Client: The target is a PhoU domain-containing protein from Gammaproteobacteria.

Target sequence: MDITSDTHSQHISRQFNQELEELKTHLMTMGGLVENQVHEAVRALLEGDSRLAEKVRDNDRQVNDMQLKIDDECTRVLARRQPAASDLRLVLAVIRATADLERIGDEASKIARNALSLIESGTAVRGWWKCATSVSTCAGCCAMR

Starting minibinder: SVVELVKSLLRITRWYKERGRYSDAGKEIMSIRQVNVSVPTSPEERAAILEAMREVMTPDEIRFAMSN

The two are predicted to dock like this:
């Protein structure tokens, strides 16, 4: 094995691994964003918080932008490299996870829009929640009245 | 609409179940949601909600949700 060839191969592998780690980091960032969107959408619904619902609706753009960024990164990795089977499976898993996360972010946005609609109509939202957070013994969890 | 709201909550519940990962929001959603609300709903809307529940919940889970 030629020293030049060996050094070049190690440099490419190191660079490729850095790109894969950045991809994982961006996916984890998107996952955190989507989980926060879900949390805030549900809180907005249950508390009747129109400002929070508007925030969730408006922040769905961030989720969509993250998906486009990650998809572009995955495409560039696949176009520039010939990844081994295990690394190819990782990139494909990132693409699938990103699509799933975008779909969930979209559902959170829908919850926020429906929460706003219910608040504007004066519909009581508190009646949606009965024993849902019960840890088996919560006496106050049946608040539907 | 109430139907679309319930569908979105159920879809998110399914996603958390399939991944096995629970944040505070996930734990809250994974609890069975009550559809017995003060919001007026037509028989058609109630039927659509029940059908959506069947897509992601077991008969026992549905029975528990409807008993309260």
């Amino acid at each position: 094995m030629d020293i030049t060839s060996d050094t070049h191969s190690q440099h490419i592998s190191r660079q490729f691994n850095q790109e894969l780690e950045e991809l994982k980091t961006h996916l984890m960032t998107m996952g955190g964003l989507v989980e926060n969107q879900v949390h805030e959408a549900v809180r907005a619904l249950l508390e009747g918080d129109s400002r929070l619902a508007e925030k969730v609706r408006d922040n769905d753009r961030q989720v969509n932008d993250m998906q486009l960024k990650i998809d572009d990164e995955c495409t560039r990795v696949l176009a520039r490299r010939q990844p081994a089977a295990s690394d190819l499976r990782l990139v494909l898993a990132v693409i699938r996870a990103t699509a799933d996360l975008e779909r969930i972010g979209d559902e959170a946005s829908k919850i926020a829009r429906n929460a706003l609609s219910l608040i504007e109509s004066g519909t009581a939202v508190r009646g949606w929640w009965k024993c849902a957070t019960s840890v088996s013994t919560c006496a106050g969890c049946c608040a539907m009245r | 609409s109430v139907v679309e709201l319930v569908k979105s909550l159920l879809r998110i519940t399914r996603w958390y179940k399939e991944r096995g990962r629970y944040s505070d929001a996930g734990k809250e959603i994974m609890s069975i949601r009550q559809v017995n609300v003060s919001v007026p709903t037509s028989p058609e809307e109630r039927a659509a909600i029940l059908e959506a529940m069947r897509e992601v919940m077991t008969p026992d889970e549905i029975r528990f949700a409807m008993s309260n």

Consultant: Structures and outcomes alike are computed predictions, not experimental measurements.

Client: What does phenylalanine in place of the binder's Trp15 do?

Consultant: Predicted binding is about the same, so the baseline stays. On helix 1, tryptophan rests against target Leu101 and Ile104. Phenylalanine keeps both and adds target Asp100, suggesting that a smaller ring covers this hydrophobic patch adequately.

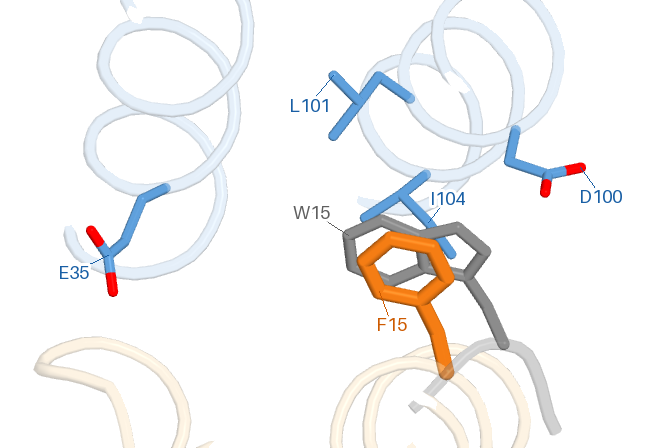
Phenylalanine (orange) in place of Trp15 (gray), with target Asp100, Leu101 and Ile104 (blue). In every panel, a dashed line is a polar contact in that particular model; the text goes by what most predictions agree on, which may be fewer bonds.

Client: And lysine in place of Glu4, with prolines in place of Ile12 and Arg33?

Consultant: That mutant is a far poorer predicted binder, with no reliable placement on the target. Ile12 had nestled against target Val38 and Glu107. Prolines may disrupt helices 1 and 2, but no single mutation can be blamed.

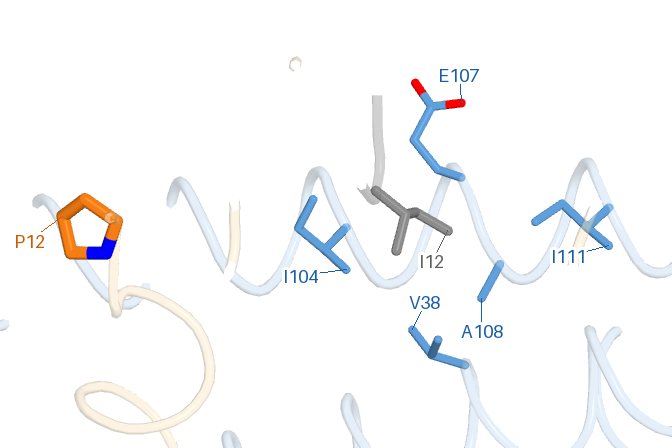
Proline in place of Ile12, overlaid on the baseline pose, with target Val38 and Glu107.

Client: Serine in place of Glu4, tyrosine in place of Leu9 and valine in place of Arg11?

Consultant: Together they make a poorer predicted binder, its pose uncertain. On helix 1, Leu9 had touched target Ile111, and Arg11 had formed a salt bridge with target Glu107. Valine cannot pair charges, and tyrosine may be too bulky.

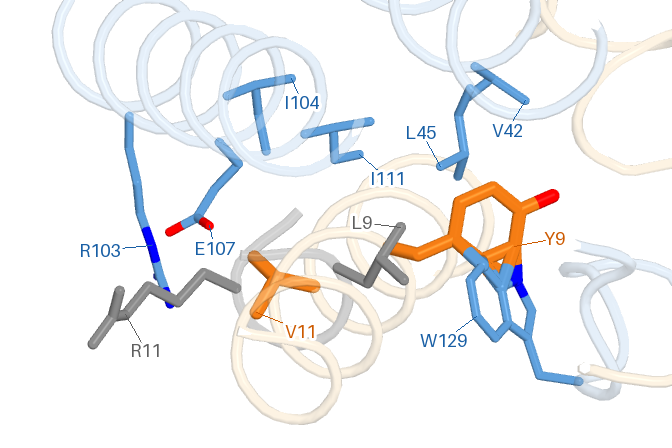
Tyrosine and valine in place of Leu9 and Arg11, with target Glu107 and Ile111.

Client: What about isoleucine in place of Leu5?

Consultant: It is a poorer predicted binder. The helix 1 leucine lies against target Leu45, Ile111 and Asn114. The mutant's contacts are unclear, but isoleucine branches nearer the backbone and may fit that spot less well.

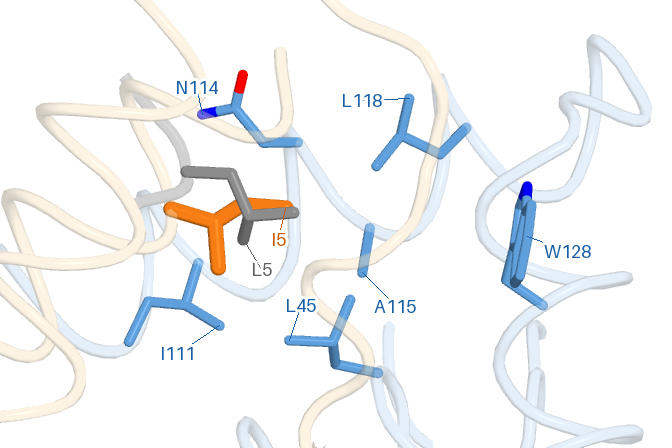
Isoleucine in place of Leu5, with target Leu45, Ile111 and Asn114.

Client: Valine in place of Gln34?

Consultant: This is a comparable predicted binder and is not kept. Glutamine, on helix 2, only grazes target Lys130, whereas valine meets target Gly127, Trp128 and Trp129. The pose shifts and binder Tyr16 leaves target Glu35, perhaps cancelling the gain.

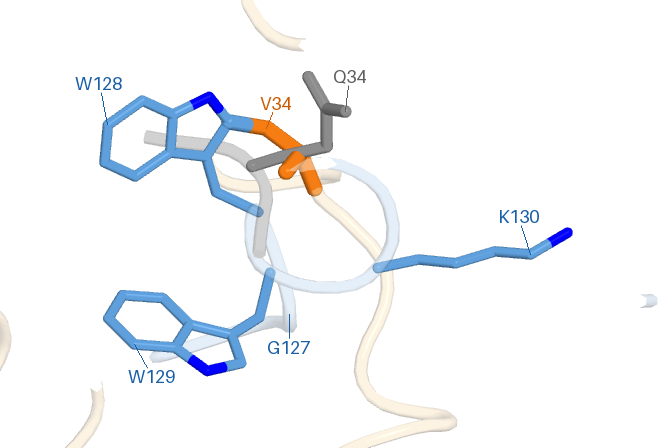
Valine in place of Gln34, the old binder overlaid on the new pose, with target Trp128 and Trp129.

Client: How does glutamine in place of Val39 fare?

Consultant: A poorer predicted binder results, without a dependable pose. This loop valine only brushes target Thr123, Ala124 and Trp128. A polar amide may suit the spot less, though such light contacts explain little.

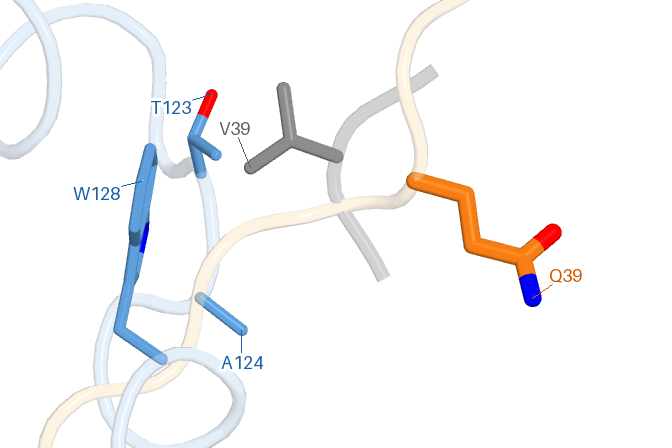
Glutamine in place of Val39, overlaid on the baseline pose, with target Thr123, Ala124 and Trp128.

Client: Tyrosine in place of Trp15?

Consultant: Predicted binding hardly changes, and tryptophan stays. Tyrosine holds target Ile104 but loses target Leu101, and the shifted binder gives up some packing on target Glu35 and Trp128. Position 15 seems to accept various aromatic rings.

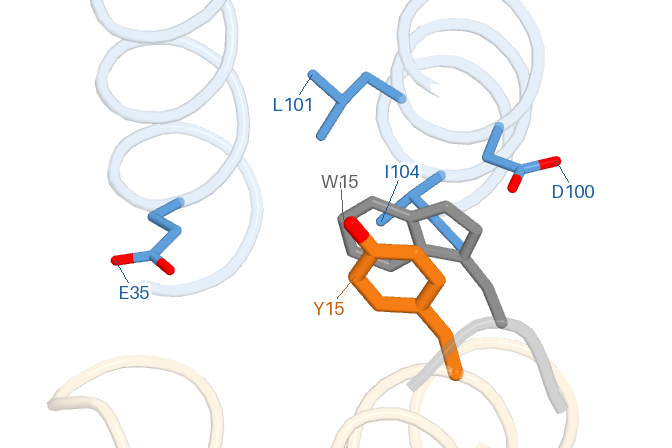
Tyrosine in place of Trp15, with target Glu35, Leu101 and Ile104.

Client: And tyrosine in place of Asn68?

Consultant: The mutant is a poorer predicted binder. The binder's last residue has no lasting target contact, and the mutant cannot be placed reliably, so contacts offer no explanation.

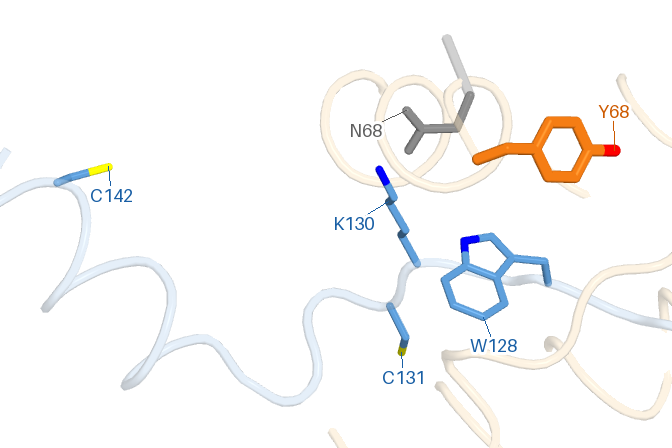
Tyrosine in place of Asn68, with target Trp128, Lys130 and Cys131.

Client: Alanine in place of Val6, glutamine in place of Arg21 and proline in place of Arg33?

Consultant: This too is a poorer predicted binder, with an unresolved pose. Val6 had leaned on target Trp128, while loop residue Arg21 had no steady partner. Alanine offers less hydrophobic surface and proline may distort helix 2; either could contribute.

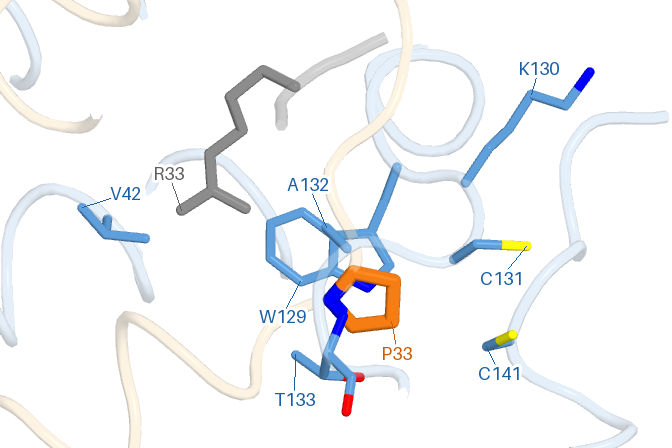
Proline in place of Arg33, overlaid on the baseline pose, with target Trp129 and Lys130.

Client: What does leucine in place of Met57 do?

Consultant: It gives a better predicted binder, which becomes the baseline. Neither side chain at this loop position steadily touches the target. The pose shifts, bringing binder Glu28 onto target Val42 and taking binder Val37 off target Trp128. The benefit is presumably indirect, perhaps through the binder's own packing.

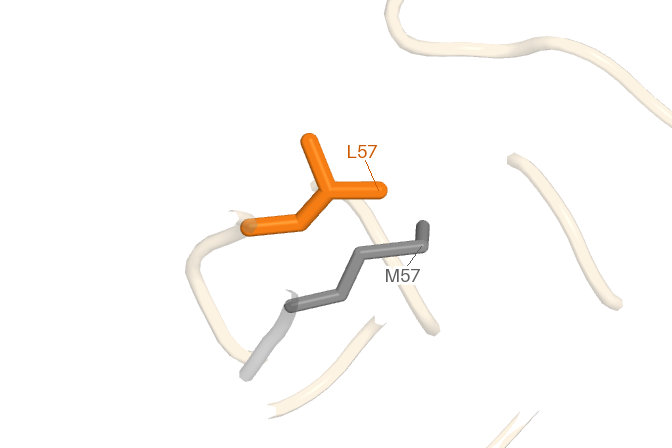
Leucine in place of Met57, with no target residue close enough to draw.

Client: Asparagine in place of Ile12, phenylalanine in place of Tyr16 and leucine in place of Ile49?

Consultant: The result is a far poorer predicted binder that finds no clear pose. In this baseline, Ile12 contacts target Val38, Ile104 and Glu107, and Tyr16 hydrogen-bonds to target Glu35. Asparagine brings polarity to a largely hydrophobic patch, and phenylalanine lacks the bonding hydroxyl. Both are plausible causes, though Ile49, off the interface in helix 3, may also matter.

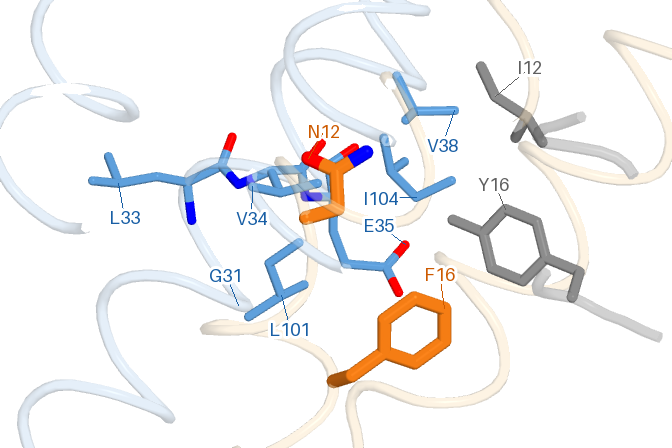
Asparagine and phenylalanine in place of Ile12 and Tyr16, overlaid on the baseline pose, with target Glu35, Val38 and Ile104.

Client: Arginine in place of Ser8, tyrosine in place of Val35 and leucine in place of Val37?

Consultant: They yield a much poorer predicted binder, its placement unclear. Ser8 had hydrogen-bonded to target Glu107 and sat against target Ile111, while Val35, on helix 2, had met target Trp128 and Trp129. Every replacement is larger, so crowding is possible.

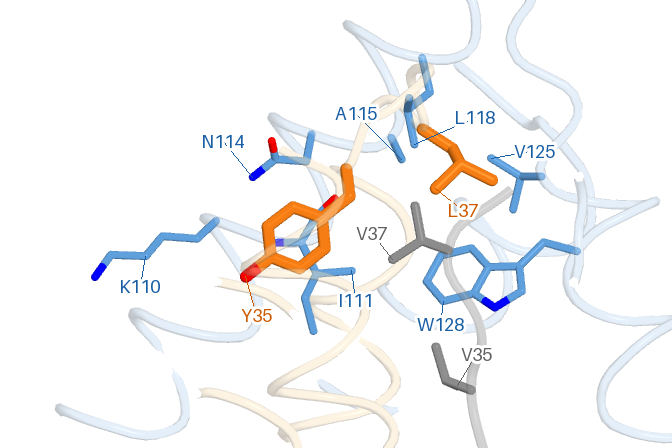
Tyrosine and leucine in place of Val35 and Val37, overlaid on the baseline pose, with target Leu118 and Trp128.

Client: What about alanine in place of Gln34?

Consultant: Predicted binding stays level, and the baseline stands. Glutamine has no steady contact here, whereas alanine lies against target Trp128 and Trp129, with a backbone hydrogen bond to the former. As the pose moves, binder Leu5 leaves target Trp128 and binder Ser23 loses its hydrogen bond to target Glu35, possibly an even trade.

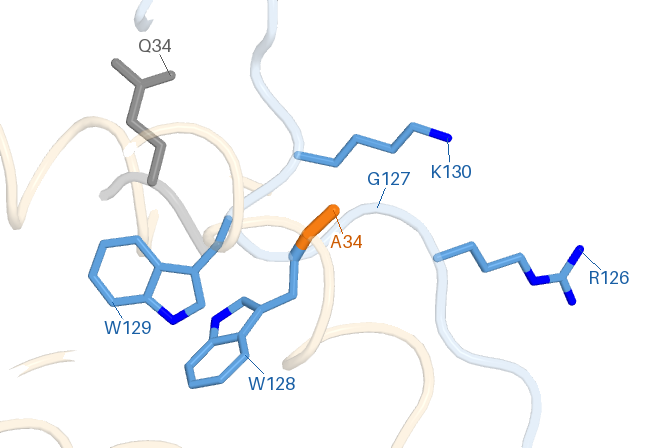
Alanine in place of Gln34, the old binder overlaid on the new pose, with target Trp128 and Trp129.

Client: Phenylalanine in place of Ile12, aspartate in place of Ser38 and alanine in place of Met66?

Consultant: That is a far poorer predicted binder, lacking a trustworthy pose. The ring may overfill Ile12's space beside target Val38. However, Ser38, which skims target Ala124, becomes charged, and shortening Met66 could loosen helix 4.

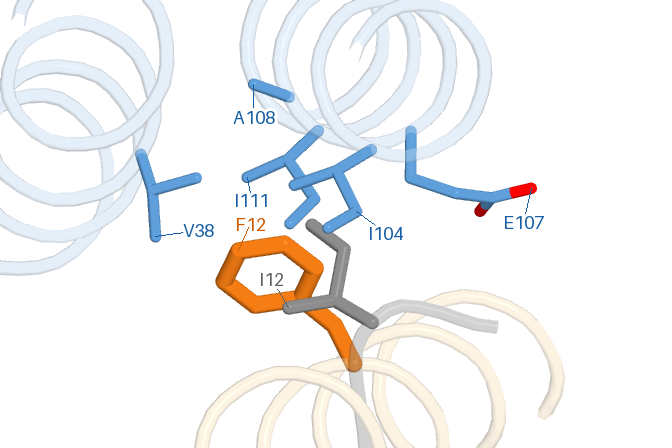
Phenylalanine in place of Ile12, with target Val38, Ile104 and Glu107.

Client: Tyrosine in place of Met53?

Consultant: It makes a far poorer predicted binder, with no settled pose. Met53, on helix 3, has no steady target contact to explain this. The rigid ring might disturb the binder's fold.

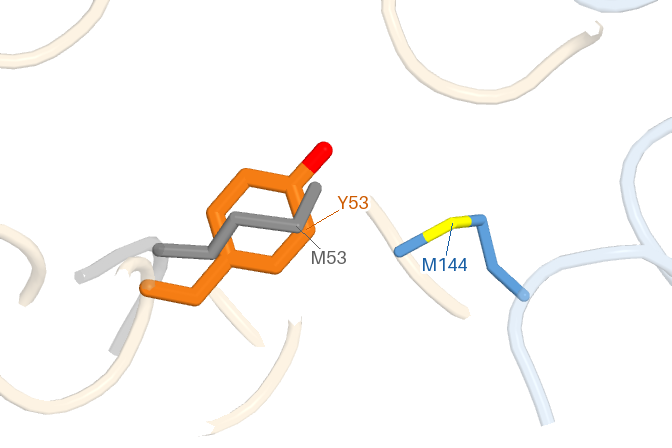
Tyrosine in place of Met53, with target Met144.

Client: And tryptophan in place of Ile12?

Consultant: This mutation alone gives a far poorer predicted binder. Isoleucine fits among target Val38, Ile104 and Glu107, while the mutant cannot be confidently positioned. The site probably lacks room for so large a ring.

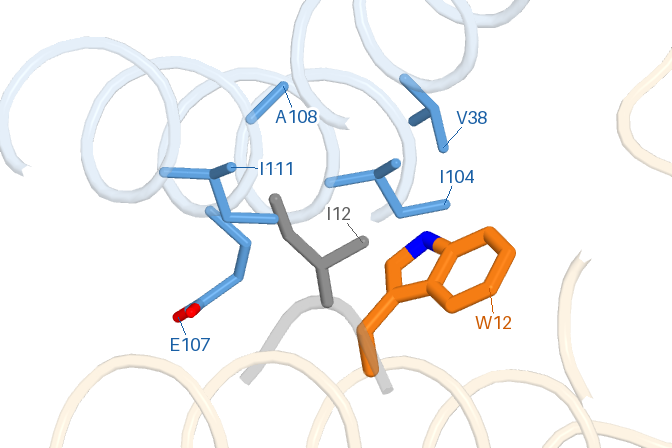
Tryptophan in place of Ile12, with target Val38, Ile104 and Glu107.

Client: Methionine in place of Gly26, phenylalanine in place of Lys27 and alanine in place of Gln34?

Consultant: This mutant is a far better predicted binder and becomes the baseline. None of these helix 2 positions had a steady target contact. Met26 still has none, Phe27 brushes target Val42 and Leu46, and Ala34 grazes target Leu46, Val125 and Arg126.

The pose shifts: binder Glu4 gains a salt bridge to target Arg113 and a hydrogen bond to target Asn114, and binder Arg21 pairs with target Glu35. Some packing on target Leu101, Ile104 and Trp128 is lost. Replacing flexible glycine may steady the helix, and phenylalanine may suit the hydrophobic surface. Ala34 alone makes little difference, but the individual shares here are unknown.

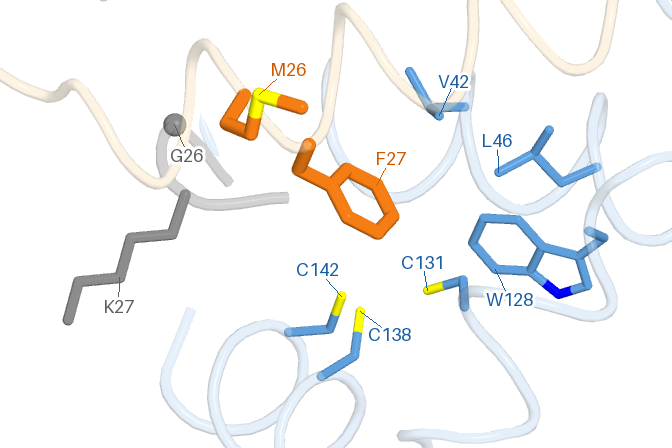
Methionine and phenylalanine in place of Gly26 and Lys27, the old binder overlaid on the new pose, with target Val42 and Leu46.

Client: Arginine in place of Glu4, isoleucine in place of Glu28 and lysine in place of Arg33?

Consultant: It is a similar predicted binder and is not adopted. Arg4 loses glutamate's links to target Arg113 and Asn114, while contacts at positions 28 and 33 are unchanged. Binder Trp15 regains target Leu101 and binder Tyr16 hydrogen-bonds to target Glu35, which may compensate.

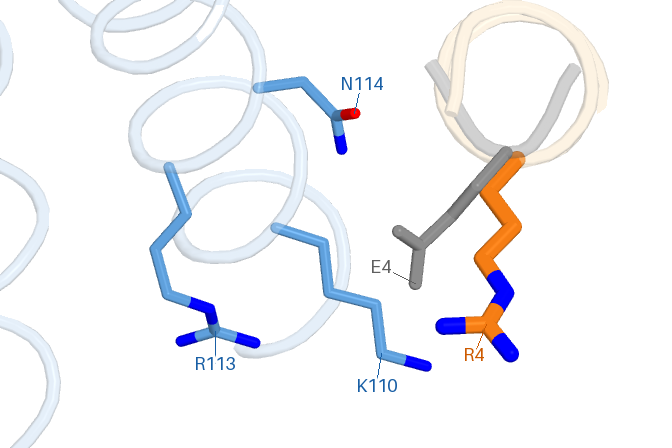
Arginine in place of Glu4, with target Lys110, Arg113 and Asn114.

Client: Which design is best overall?

Consultant: The one carrying Met26, Phe27, Ala34 and Leu57, a far better predicted binder than the start: SVVELVKSLLRITRWYKERGRYSDAMFEIMSIRAVNVSVPTSPEERAAILEAMREVLTPDEIRFAMSN

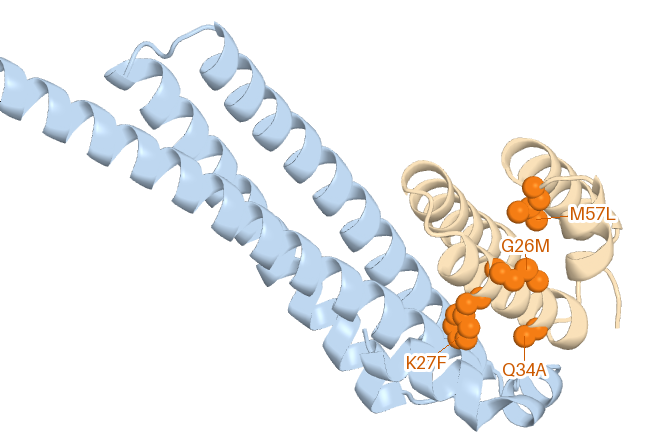
The final complex, target pale blue and binder pale orange, with mutated side chains as orange spheres.

Client: What does this target want from a binder?

Consultant: The predictions favor a helix 1 with aliphatic Leu5, Leu9 and Ile12 against target Val38, Leu45 and Ile111, and an aromatic ring at position 15 on target Ile104. Small, polar Ser8 and positive Arg11 engage target Glu107. Binder Arg21 and Glu4 pair with target Glu35 and Arg113 respectively, though Glu4 appears replaceable. Further along, binder Ser31 meets target Leu46, Ser38 meets target Val125 and Arg126, and hydrophobic Val39 meets target Leu118.

They also favor Leu57 and the combination of Met26, Phe27 and Ala34, despite little direct contact. They disfavor tryptophan at binder position 12, isoleucine at 5, glutamine at 39 and tyrosine at 53 or 68. Helix prolines and other replacements for Ile12 look risky too, although that evidence comes only from combined mutations.